The target is an HNHc domain-containing protein from an uncultured Caudovirales phage. Its site combines two helical segments with neighbouring loops and a strand, and the binder is an antibody Fv.

Target sequence: MTDKSDMIIKLRLEGKTYIEIQELTGASKGTISHHVGKGQKDKTRERRIRYRKDIKEHIRDVKECNPCVDCGKFFNYYVMQFDHLPQFEKKFNLARFHSHTLDLDIVNEEISKCDLVCANCHAERTHIRRIELEGNSDEIPDDELK

Starting design: VH: QVQLQESGAEVMKPGASVKISCKATGYFFTLYYMEWMKQRPGGGLEYIGEILPNSGRTYYNEKFKGKATFTADTSSNTAYMQLSSLTSEDSAVYYCARRARGLLYWGQGTTLTVSS VL: DIELTQSPATLSVTPGDSVSLSCRASQSVDNNLHWYQQKSHEPPRLLIKYASERASGIPSRFSGSGSGTDFTLSINSVETEDFGMYFCGQLTERPLTFGGGTKLEIK

A model of the two together, with the target as the first chain:
């Protein structure tokens, strides 16, 4: 019961209609209304806060428990960044995951499309990719002249 | 609830190869590096290297390049270490471990004995 | 590679004594230095993470201090279950490295 009720609540918080939730879960409209209907507003808000907190803590754990792919050093979560690999389709920004999902499996799928790198190495990657897309150029970028 | 279960003890002859497994449960296997260590009898811990199961990215300590090879099977949540061209110097206990602010989760160890 | 040098190699003590174990790094590891206990025929057990934070379930008689290159593990009033090997390990950069260990044994 808790697994199905959690799925119904997560789908509703993601903006799914009752019909969509029925199709995805097999639950009746009565069951759906029991979990997310009128009078459940405070419980739904509390569950959304908990889901968001749990996902934030997970993302921080991944960031702190893994080294930067490029330099091999470990840093606190606020230095570590997910660098989306170009061969994968980006679905959402992991920093703003709650605008897209409250489902940890979906978050983990997106994480799997990324290399974890520190801020300095991420900046280096971004610069190299820009040069490769622009090709060979004799121009000096404006930011180098400042 | 995180558990790392290693394969059983092995007795091997010099020149052979062996493959040690480490099955992970209780966490998202693909998202974390798996670390591998060696400990000879009465000795300290030596770091062999690591693998990130998602990408297959590896790092090997220079001392173990050519000796150890890491793979991972994401369908079974199992990491593997192969040791090649075994000698008596390879007789040791081998551990897998996963980070959680330090090396908190350790396998039970796999004892390898190489004797003629 | 970052070398970790532990001293002494062996400490012989009577239960109830208080002891200190030293770990010195060849270069700064900031606070990313961890202490492990290993009893015979067991995997290492994390005691102290990040130089001074006790891991979950570790008795308060264990404490750690230091930063940079100089680290200490202290055991206040050693109990019979504390005898065994103690290792420090650094996790700042690859290769991960460990000290040679200190054996804590009954006098």
């Amino acid at each position: 019961m808790t697994d199905k009720s959690d799925m119904i609540i997560k789908l509703r918080l993601e903006g799914k209609t009752y019909i969509e939730i029925q199709e995805l879960t097999g639950a009746s409209k009565g069951t759906i209304s029991h979990h997310v209907g009128k009078g459940q507003k405070d419980k739904t808000r509390e569950r959304r806060i908990r889901y968001r907190k749990d996902i934030k803590e997970h993302i921080r754990d991944v960031k702190e428990c893994n080294p930067c792919v490029d330099c091999g050093k470990f840093f606190n979560y606020y230095v570590m960044q997910f660098d989306h690999l170009p061969q994968f389709e980006k679905k959402f920004n992991l920093a703003r995951f709650h605008s897209h999902t409250l489902d940890l499996d979906i978050v983990n799928e997106e994480i799997s499309k990324c290399d974890l790198v520190c801020a300095n190495c991420h900046a280096e990657r971004t610069h190299i990719r820009r040069i490769e897309l622009e090709g060979n150029s004799d121009e000096i970028p404006d930011d180098e002249l400042k | 609830q995180v558990q790392l279960q290693e394969s059983g003890a092995e007795v091997m002859k010099p020149g052979a190869s062996v493959k040690i497994s480490c099955k992970a449960t209780g966490y998202f296997f693909t998202l974390y590096y798996m670390e591998w260590m060696k400990q000879r009898p009465g000795g300290g811990l030596e770091y062999i290297g690591e693998i990130l199961p998602n990408s297959g990215r590896t790092y090997y300590n220079e001392k173990f390049k050519g000796k150890a090879t890491f793979t991972a099977d994401t369908s079974s949540n199992t990491a593997y270490m192969q040791l090649s061209s075994l000698t008596s110097e390879d007789s040791a206990v081998y551990y897998c471990a996963r980070r959680a602010r330090g090396l908190l989760y350790w396998g039970q160890g796999t004892t390898l004995t190489v004797s003629s | 590679d970052i070398e970790l040098t532990q001293s002494p190699a062996t400490l012989s003590v009577t239960p109830g004594d208080s002891v200190s174990l030293s770990c010195r790094a060849s270069q700064s590891v900031d606070n990313n230095l961890h202490w492990y206990q290993q009893k015979s025929h067991e995997p290492p057990r994390l005691l102290i993470k990040y130089a001074s934070e006790r891991a979950s379930g570790i008795p308060s008689r264990f404490s750690g201090s230091g930063s940079g290159t100089d680290f200490t593990l202290s055991i206040n009033s050693v109990e019979t279950e504390d005898f065994g090997m103690y290792f420090c390990g650094q996790l700042t950069e690859r290769p991960l490295t460990f000290g040679g260990g200190t054996k804590l044994e009954i006098k």

Every statement about binding rests on prediction, with structures and outcomes computed rather than measured. The prefixes H: and L: mark the binder's heavy and light chains, and target residues have no prefix. Numbering runs sequentially along each chain, following no antibody scheme.

At the start, CDR-H1 lies across both helical segments and reaches N66 and P67. CDR-H2 meets V69, S112 and D115, CDR-H3 meets E64, C65 and F74, and L:R94 rests on P67. Each round is compared with the baseline, the best design so far, and its substitutions are kept only if they improve on it.

Round 1, H:Y32R, gives a large predicted loss. The CDR-H1 tyrosine hydrogen-bonds to D61 while lying against V62 and C65. Arginine could in principle pair with D61 but may replace the ring's packing poorly. The variant cannot be placed reliably, so its contacts are unknown.

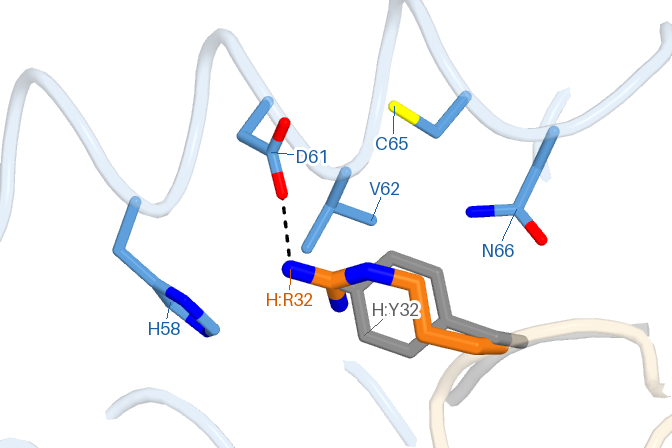
H:Y32R near D61, V62 and C65, with the old side chain gray, the new one orange and target residues blue. The close-ups each come from a single predicted structure, whose polar contacts are dashed; the description keeps to bonds found in a majority of the models.

In round 2, H:F28L makes predicted binding weaker. The phenylalanine, also in CDR-H1, spans H58, L104 and N108, bridging the helical segments. Leucine remains hydrophobic but keeps only the contact with N108.

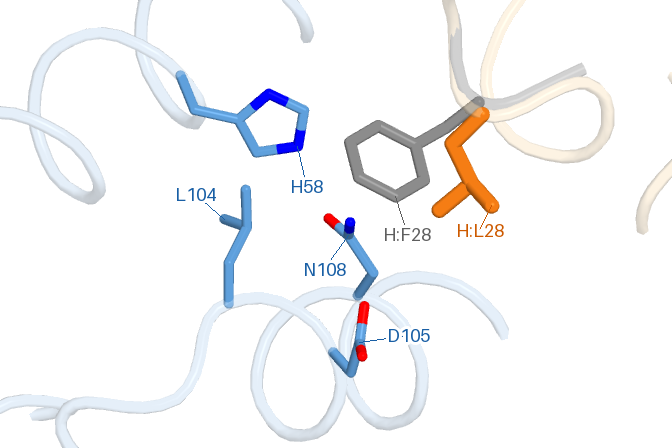
H:F28L beside H58, L104 and N108.

Round 3 combines H:Y33N/H:R99F/L:L91V, and predicted binding is much weaker. In the baseline, H:Y33 covers N66 and P67 and makes a backbone hydrogen bond to N66, H:R99 lies against C65 and F74, and L:L91 grazes F74. With no dependable model of the new complex, the loss cannot be traced to any one substitution.

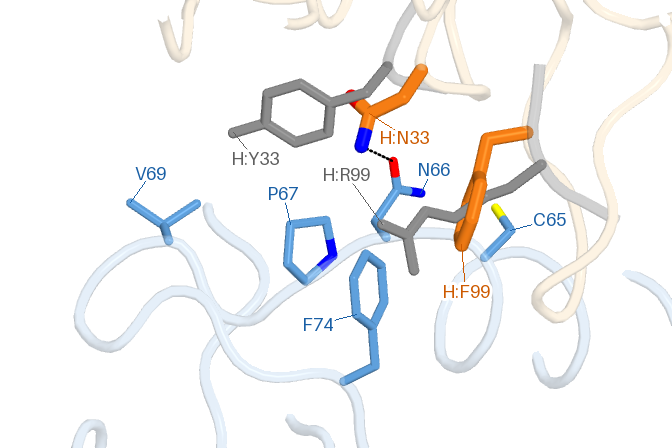
H:Y33N/H:R99F with C65, N66, P67 and F74.

H:R101F/L:L91Y/L:T92V, in round 4, brings a large predicted loss. Phenylalanine rests against E64 and C65 but cannot form the salt bridge that the CDR-H3 arginine makes with E64. Both CDR-L3 positions stay at the fringe of the interface, so the missing charge pair is a plausible cause, though it is not tested alone.

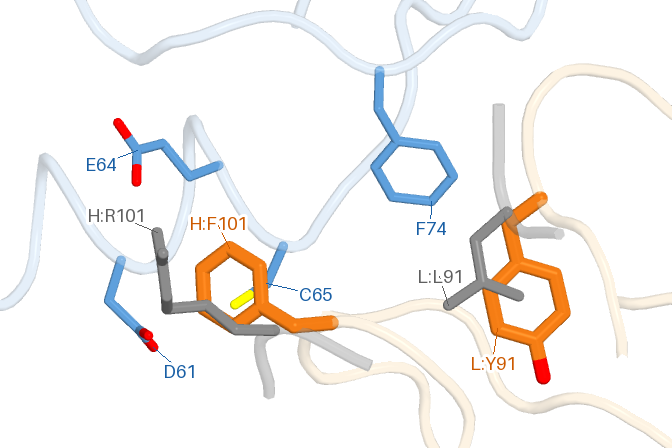
H:R101F/L:L91Y near E64, C65 and F74.

Round 5 introduces H:Y33W/H:L52N/L:E93S for a predicted gain, and this design becomes the baseline. Tryptophan preserves the backbone hydrogen bond to N66 and the packing against N66 and P67. Heavy position 52 has no lasting target contact in either form, and L:S93 gives up the glutamate's faint contact with G72 and K73. The broader indole may cover the target loop better, but the contacts do not single out a cause.

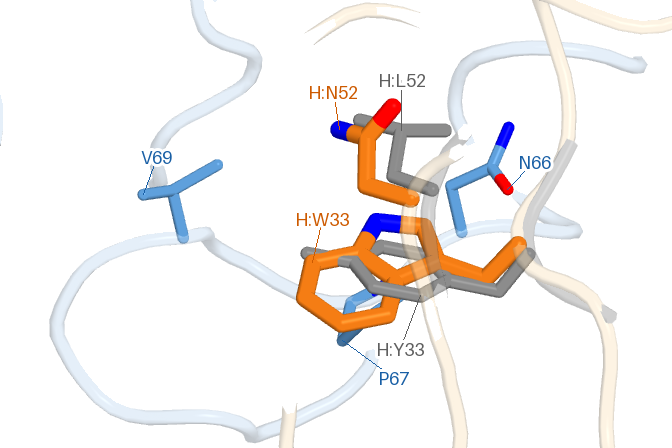
H:Y33W/H:L52N with N66, P67 and V69.

With H:Y32F/H:W33Y/L:R94K in round 6, predicted binding is far weaker. Phenylalanine lacks the hydroxyl that H:Y32 can offer D61, the ring over N66 and P67 shrinks again, and lysine replaces an arginine lying on P67 and G72. Each change is conservative, yet the combination has no trustworthy modelled placement, leaving their separate effects unknown.

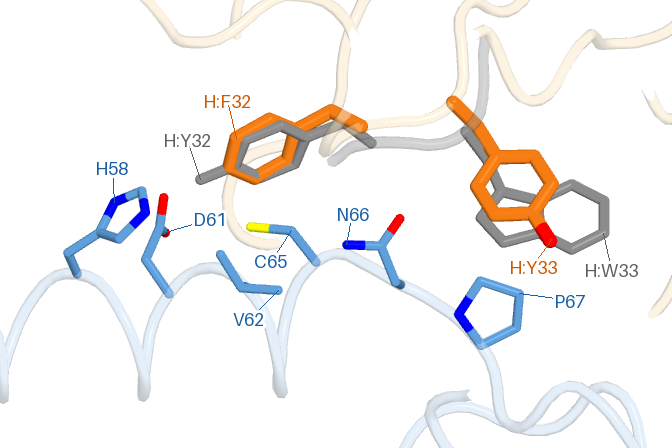
H:Y32F/H:W33Y beside D61, V62, N66 and P67.

Round 7, H:A100G, strengthens predicted binding and is carried forward. Alanine and glycine both only brush C65, but H:Y32 now also packs against D61. Removing the methyl group may let CDR-H3 relax so that the nearby CDR-H1 sits closer to the helix.

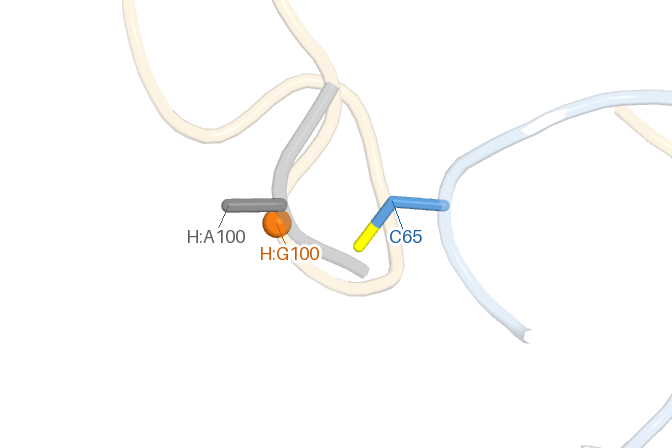
H:A100G next to C65.

In round 8, H:F28Y leaves predicted binding essentially unchanged. Tyrosine keeps the contact with N108, loses that with L104 and hydrogen-bonds to D105. The polar gain may offset the hydrophobic loss, and the baseline retains phenylalanine.

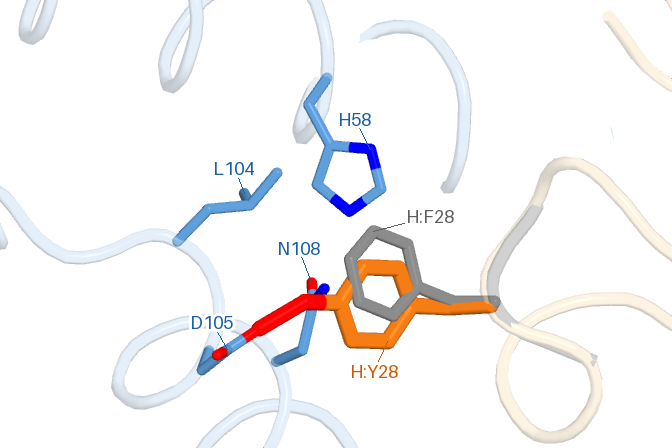
H:F28Y with L104, D105 and N108.

Round 9 applies H:N54R/H:G100A/H:R101Q, at a large predicted loss. In CDR-H2, H:R54 keeps the hydrogen bond to the S112 backbone, adds one to the C114 backbone and pairs with D115, but H:R57 loses its own salt bridge to D115. H:Q101 reduces the E64 salt bridge to a neutral hydrogen bond. Alanine reverses round 7, and H:Y32 no longer packs against D61. These costs appear to outweigh the new bonds.

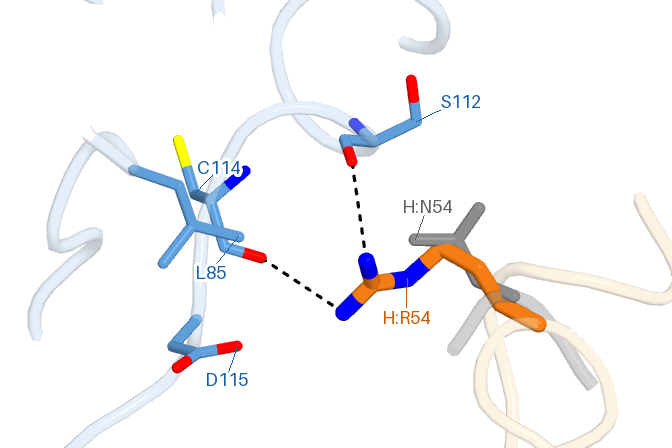
H:N54R near S112, C114 and D115.

H:E50N/H:N54S/H:R57H, in round 10, makes little predicted difference. H:N50 still skims P67, H:S54 lets go of S112, and H:H57 stays on V69 while shedding both the D115 salt bridge and the like-charge approach to R125. Elsewhere, H:R101 gains a salt bridge to E57 and packing against D61, while H:Y32 loses its D61 packing. The original CDR-H2 contacts seem either modest in value or readily compensated.

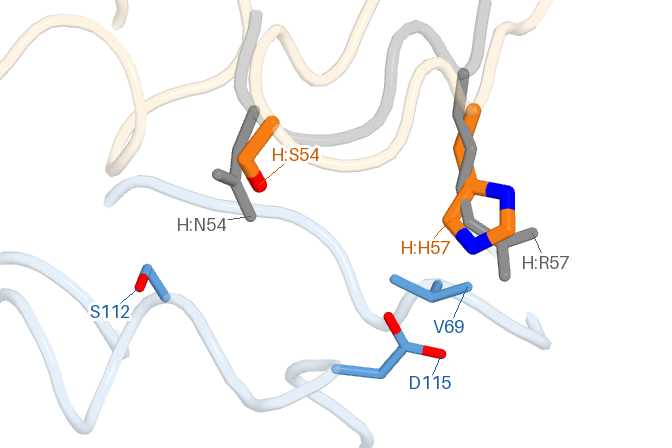
H:N54S/H:R57H with V69, S112 and D115.

Round 11 tests H:F28T/H:W33Y/H:R99G, and predicted binding weakens sharply. Threonine trades packing against L104 and N108 for a hydrogen bond to N108. H:Y33 keeps P67 but loses N66, and glycine leaves F74 and scarcely reaches C65. Although H:R101 gains contact with C65, L:R94 comes away from P67 and G72. Shrinking three side chains together probably removes too much contact surface.

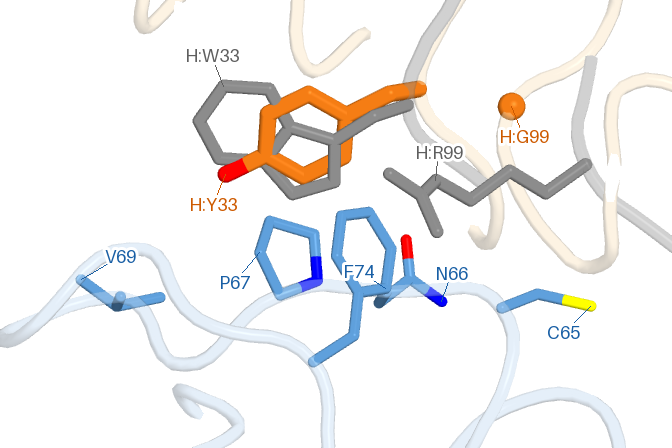
H:W33Y/H:R99G beside C65, N66, P67 and F74.

In round 12, H:L103D/L:P95L yields a predicted gain, and both substitutions enter the baseline. Neither position, in CDR-H3 and CDR-L3 respectively, steadily touches the target before or after. However, H:R101 adds a salt bridge to D61 and a hydrogen bond to the R60 backbone, and H:F28 regains H58, while H:R99 loses C65 and L:R94 loses P67. The benefit is probably indirect, through altered loop shape, and cannot be assigned to either substitution alone.

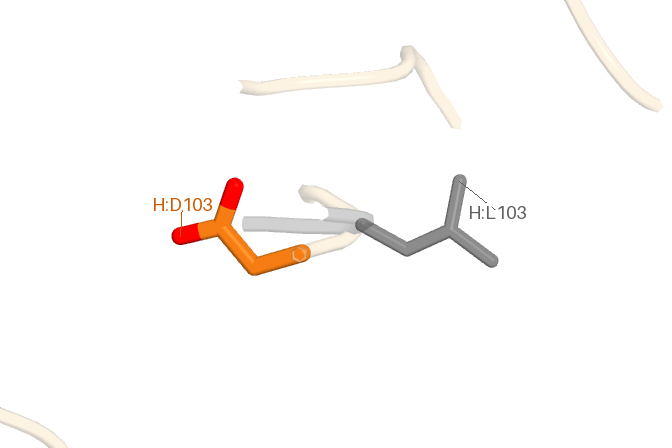
H:L103D, with no target residue close enough to be drawn.

Round 13, H:R99Y/L:T92D, is predicted to be neutral. Tyrosine keeps the arginine's contact with F74 and adds C65, but H:R101 loses its bond to the R60 backbone, perhaps cancelling any benefit. L:D92, like the threonine, only grazes K73 and F74, forming no salt bridge with the lysine.

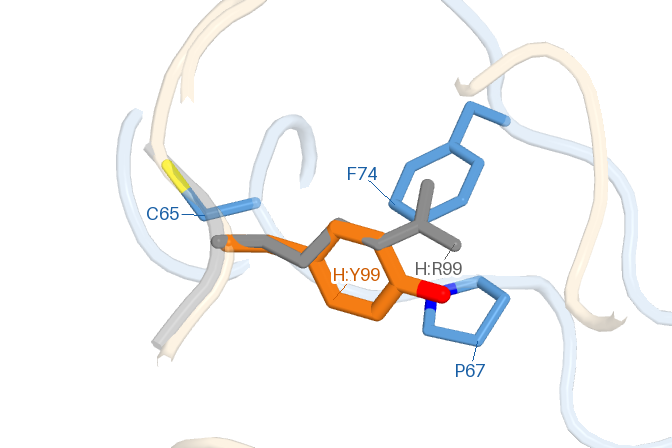
H:R99Y near C65, P67 and F74.

Predicted binding after H:R99L, in round 14, is about the same. Leucine lies against F74 as arginine does, while L:T92 gains a main-chain hydrogen bond with F74 and L:S93 settles against K73. Heavy position 99 therefore seems to supply packing surface more than charge.

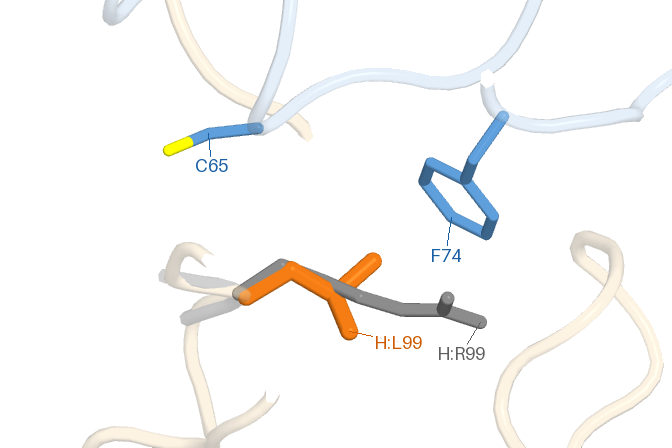
H:R99L beside C65 and F74.

Round 15 makes H:F28I, with no appreciable predicted change. Isoleucine merely brushes N108, whereas phenylalanine covers H58, L104 and N108. The contacts do not explain why this is tolerated when leucine was not, although the two rounds start from different baselines.

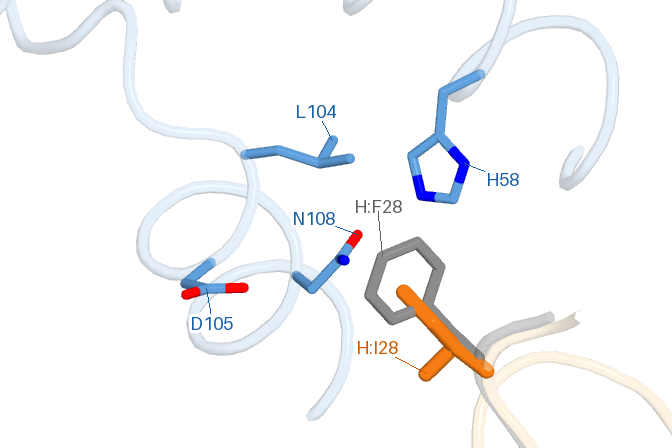
H:F28I with H58, L104 and N108.

H:R101L/L:R94A, in round 16, produces a predicted loss. Leucine rests on E64 and C65 but forfeits the salt bridges to D61 and E64 and the bond to the R60 backbone. Alanine hardly reaches G72, and the hydrogen bonds from L:R94 to the C68 and G72 backbones disappear. Either set of lost polar contacts could be responsible.

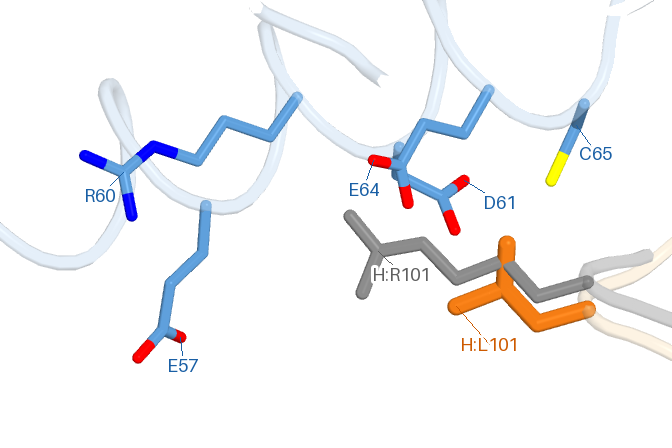
H:R101L near R60, D61, E64 and C65.

Round 17 brings L:T92Y/L:S93R, and predicted binding holds level. Tyrosine skims F74 where threonine skimmed K73 and F74, and arginine touches G72, K73 and F74 as lightly as serine does. Extra bulk apparently finds little to grip at this edge.

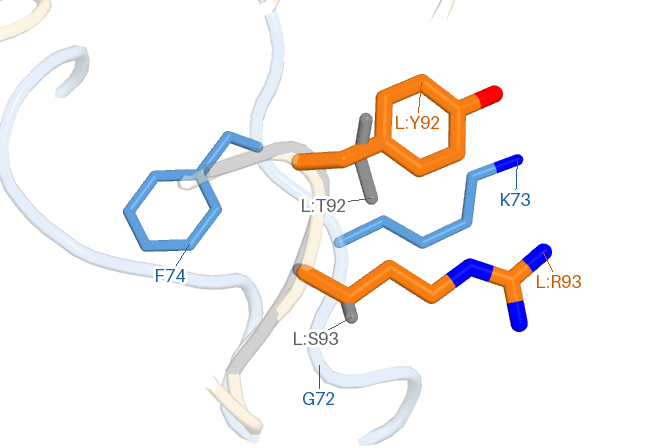
L:T92Y/L:S93R with G72, K73 and F74.

The best design overall is that of round 12, carrying H:Y33W/H:L52N/H:A100G/H:L103D/L:E93S/L:P95L. Its predicted binding is much stronger than that of the starting design, and its interface is modelled with confidence.

Final design: VH: QVQLQESGAEVMKPGASVKISCKATGYFFTLYWMEWMKQRPGGGLEYIGEINPNSGRTYYNEKFKGKATFTADTSSNTAYMQLSSLTSEDSAVYYCARRGRGDLYWGQGTTLTVSS VL: DIELTQSPATLSVTPGDSVSLSCRASQSVDNNLHWYQQKSHEPPRLLIKYASERASGIPSRFSGSGSGTDFTLSINSVETEDFGMYFCGQLTSRLLTFGGGTKLEIK

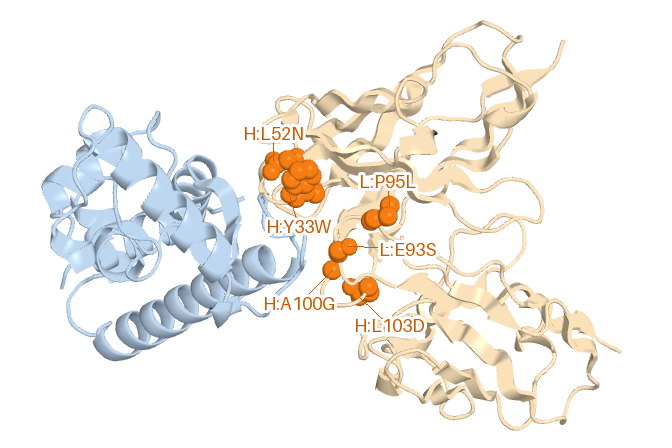
The final complex, with the target pale blue, the binder pale orange and side chains that differ from the start as orange spheres.

Against this target, the predictions favor an aromatic CDR-H1 and a CDR-H3 that presents arginines to the acidic helix face. H:Y32 offers a hydrogen bond to D61 and a ring to V62 and C65, H:W33 covers N66 and P67, and H:L31 adds hydrophobic contact with V62 and I111. H:R101 pairs with D61 and E64, joined at D61 by H:R98, while L:R94 holds the backbone at C68 and G72. Residues with little or no target contact also count, with glycine favored at heavy position 100 and H:D103 and L:L95 favored as a pair.

There is more latitude at heavy position 99, where arginine, tyrosine and leucine all cover F74, as well as in CDR-H2 and at light positions 92 and 93. Heavy position 28 tolerates some replacements, though none tried improves on phenylalanine. The predictions argue against arginine at heavy position 32 and, on the evidence of combined substitutions only, against neutralizing H:R101, replacing L:R94 or shrinking several packing side chains at once.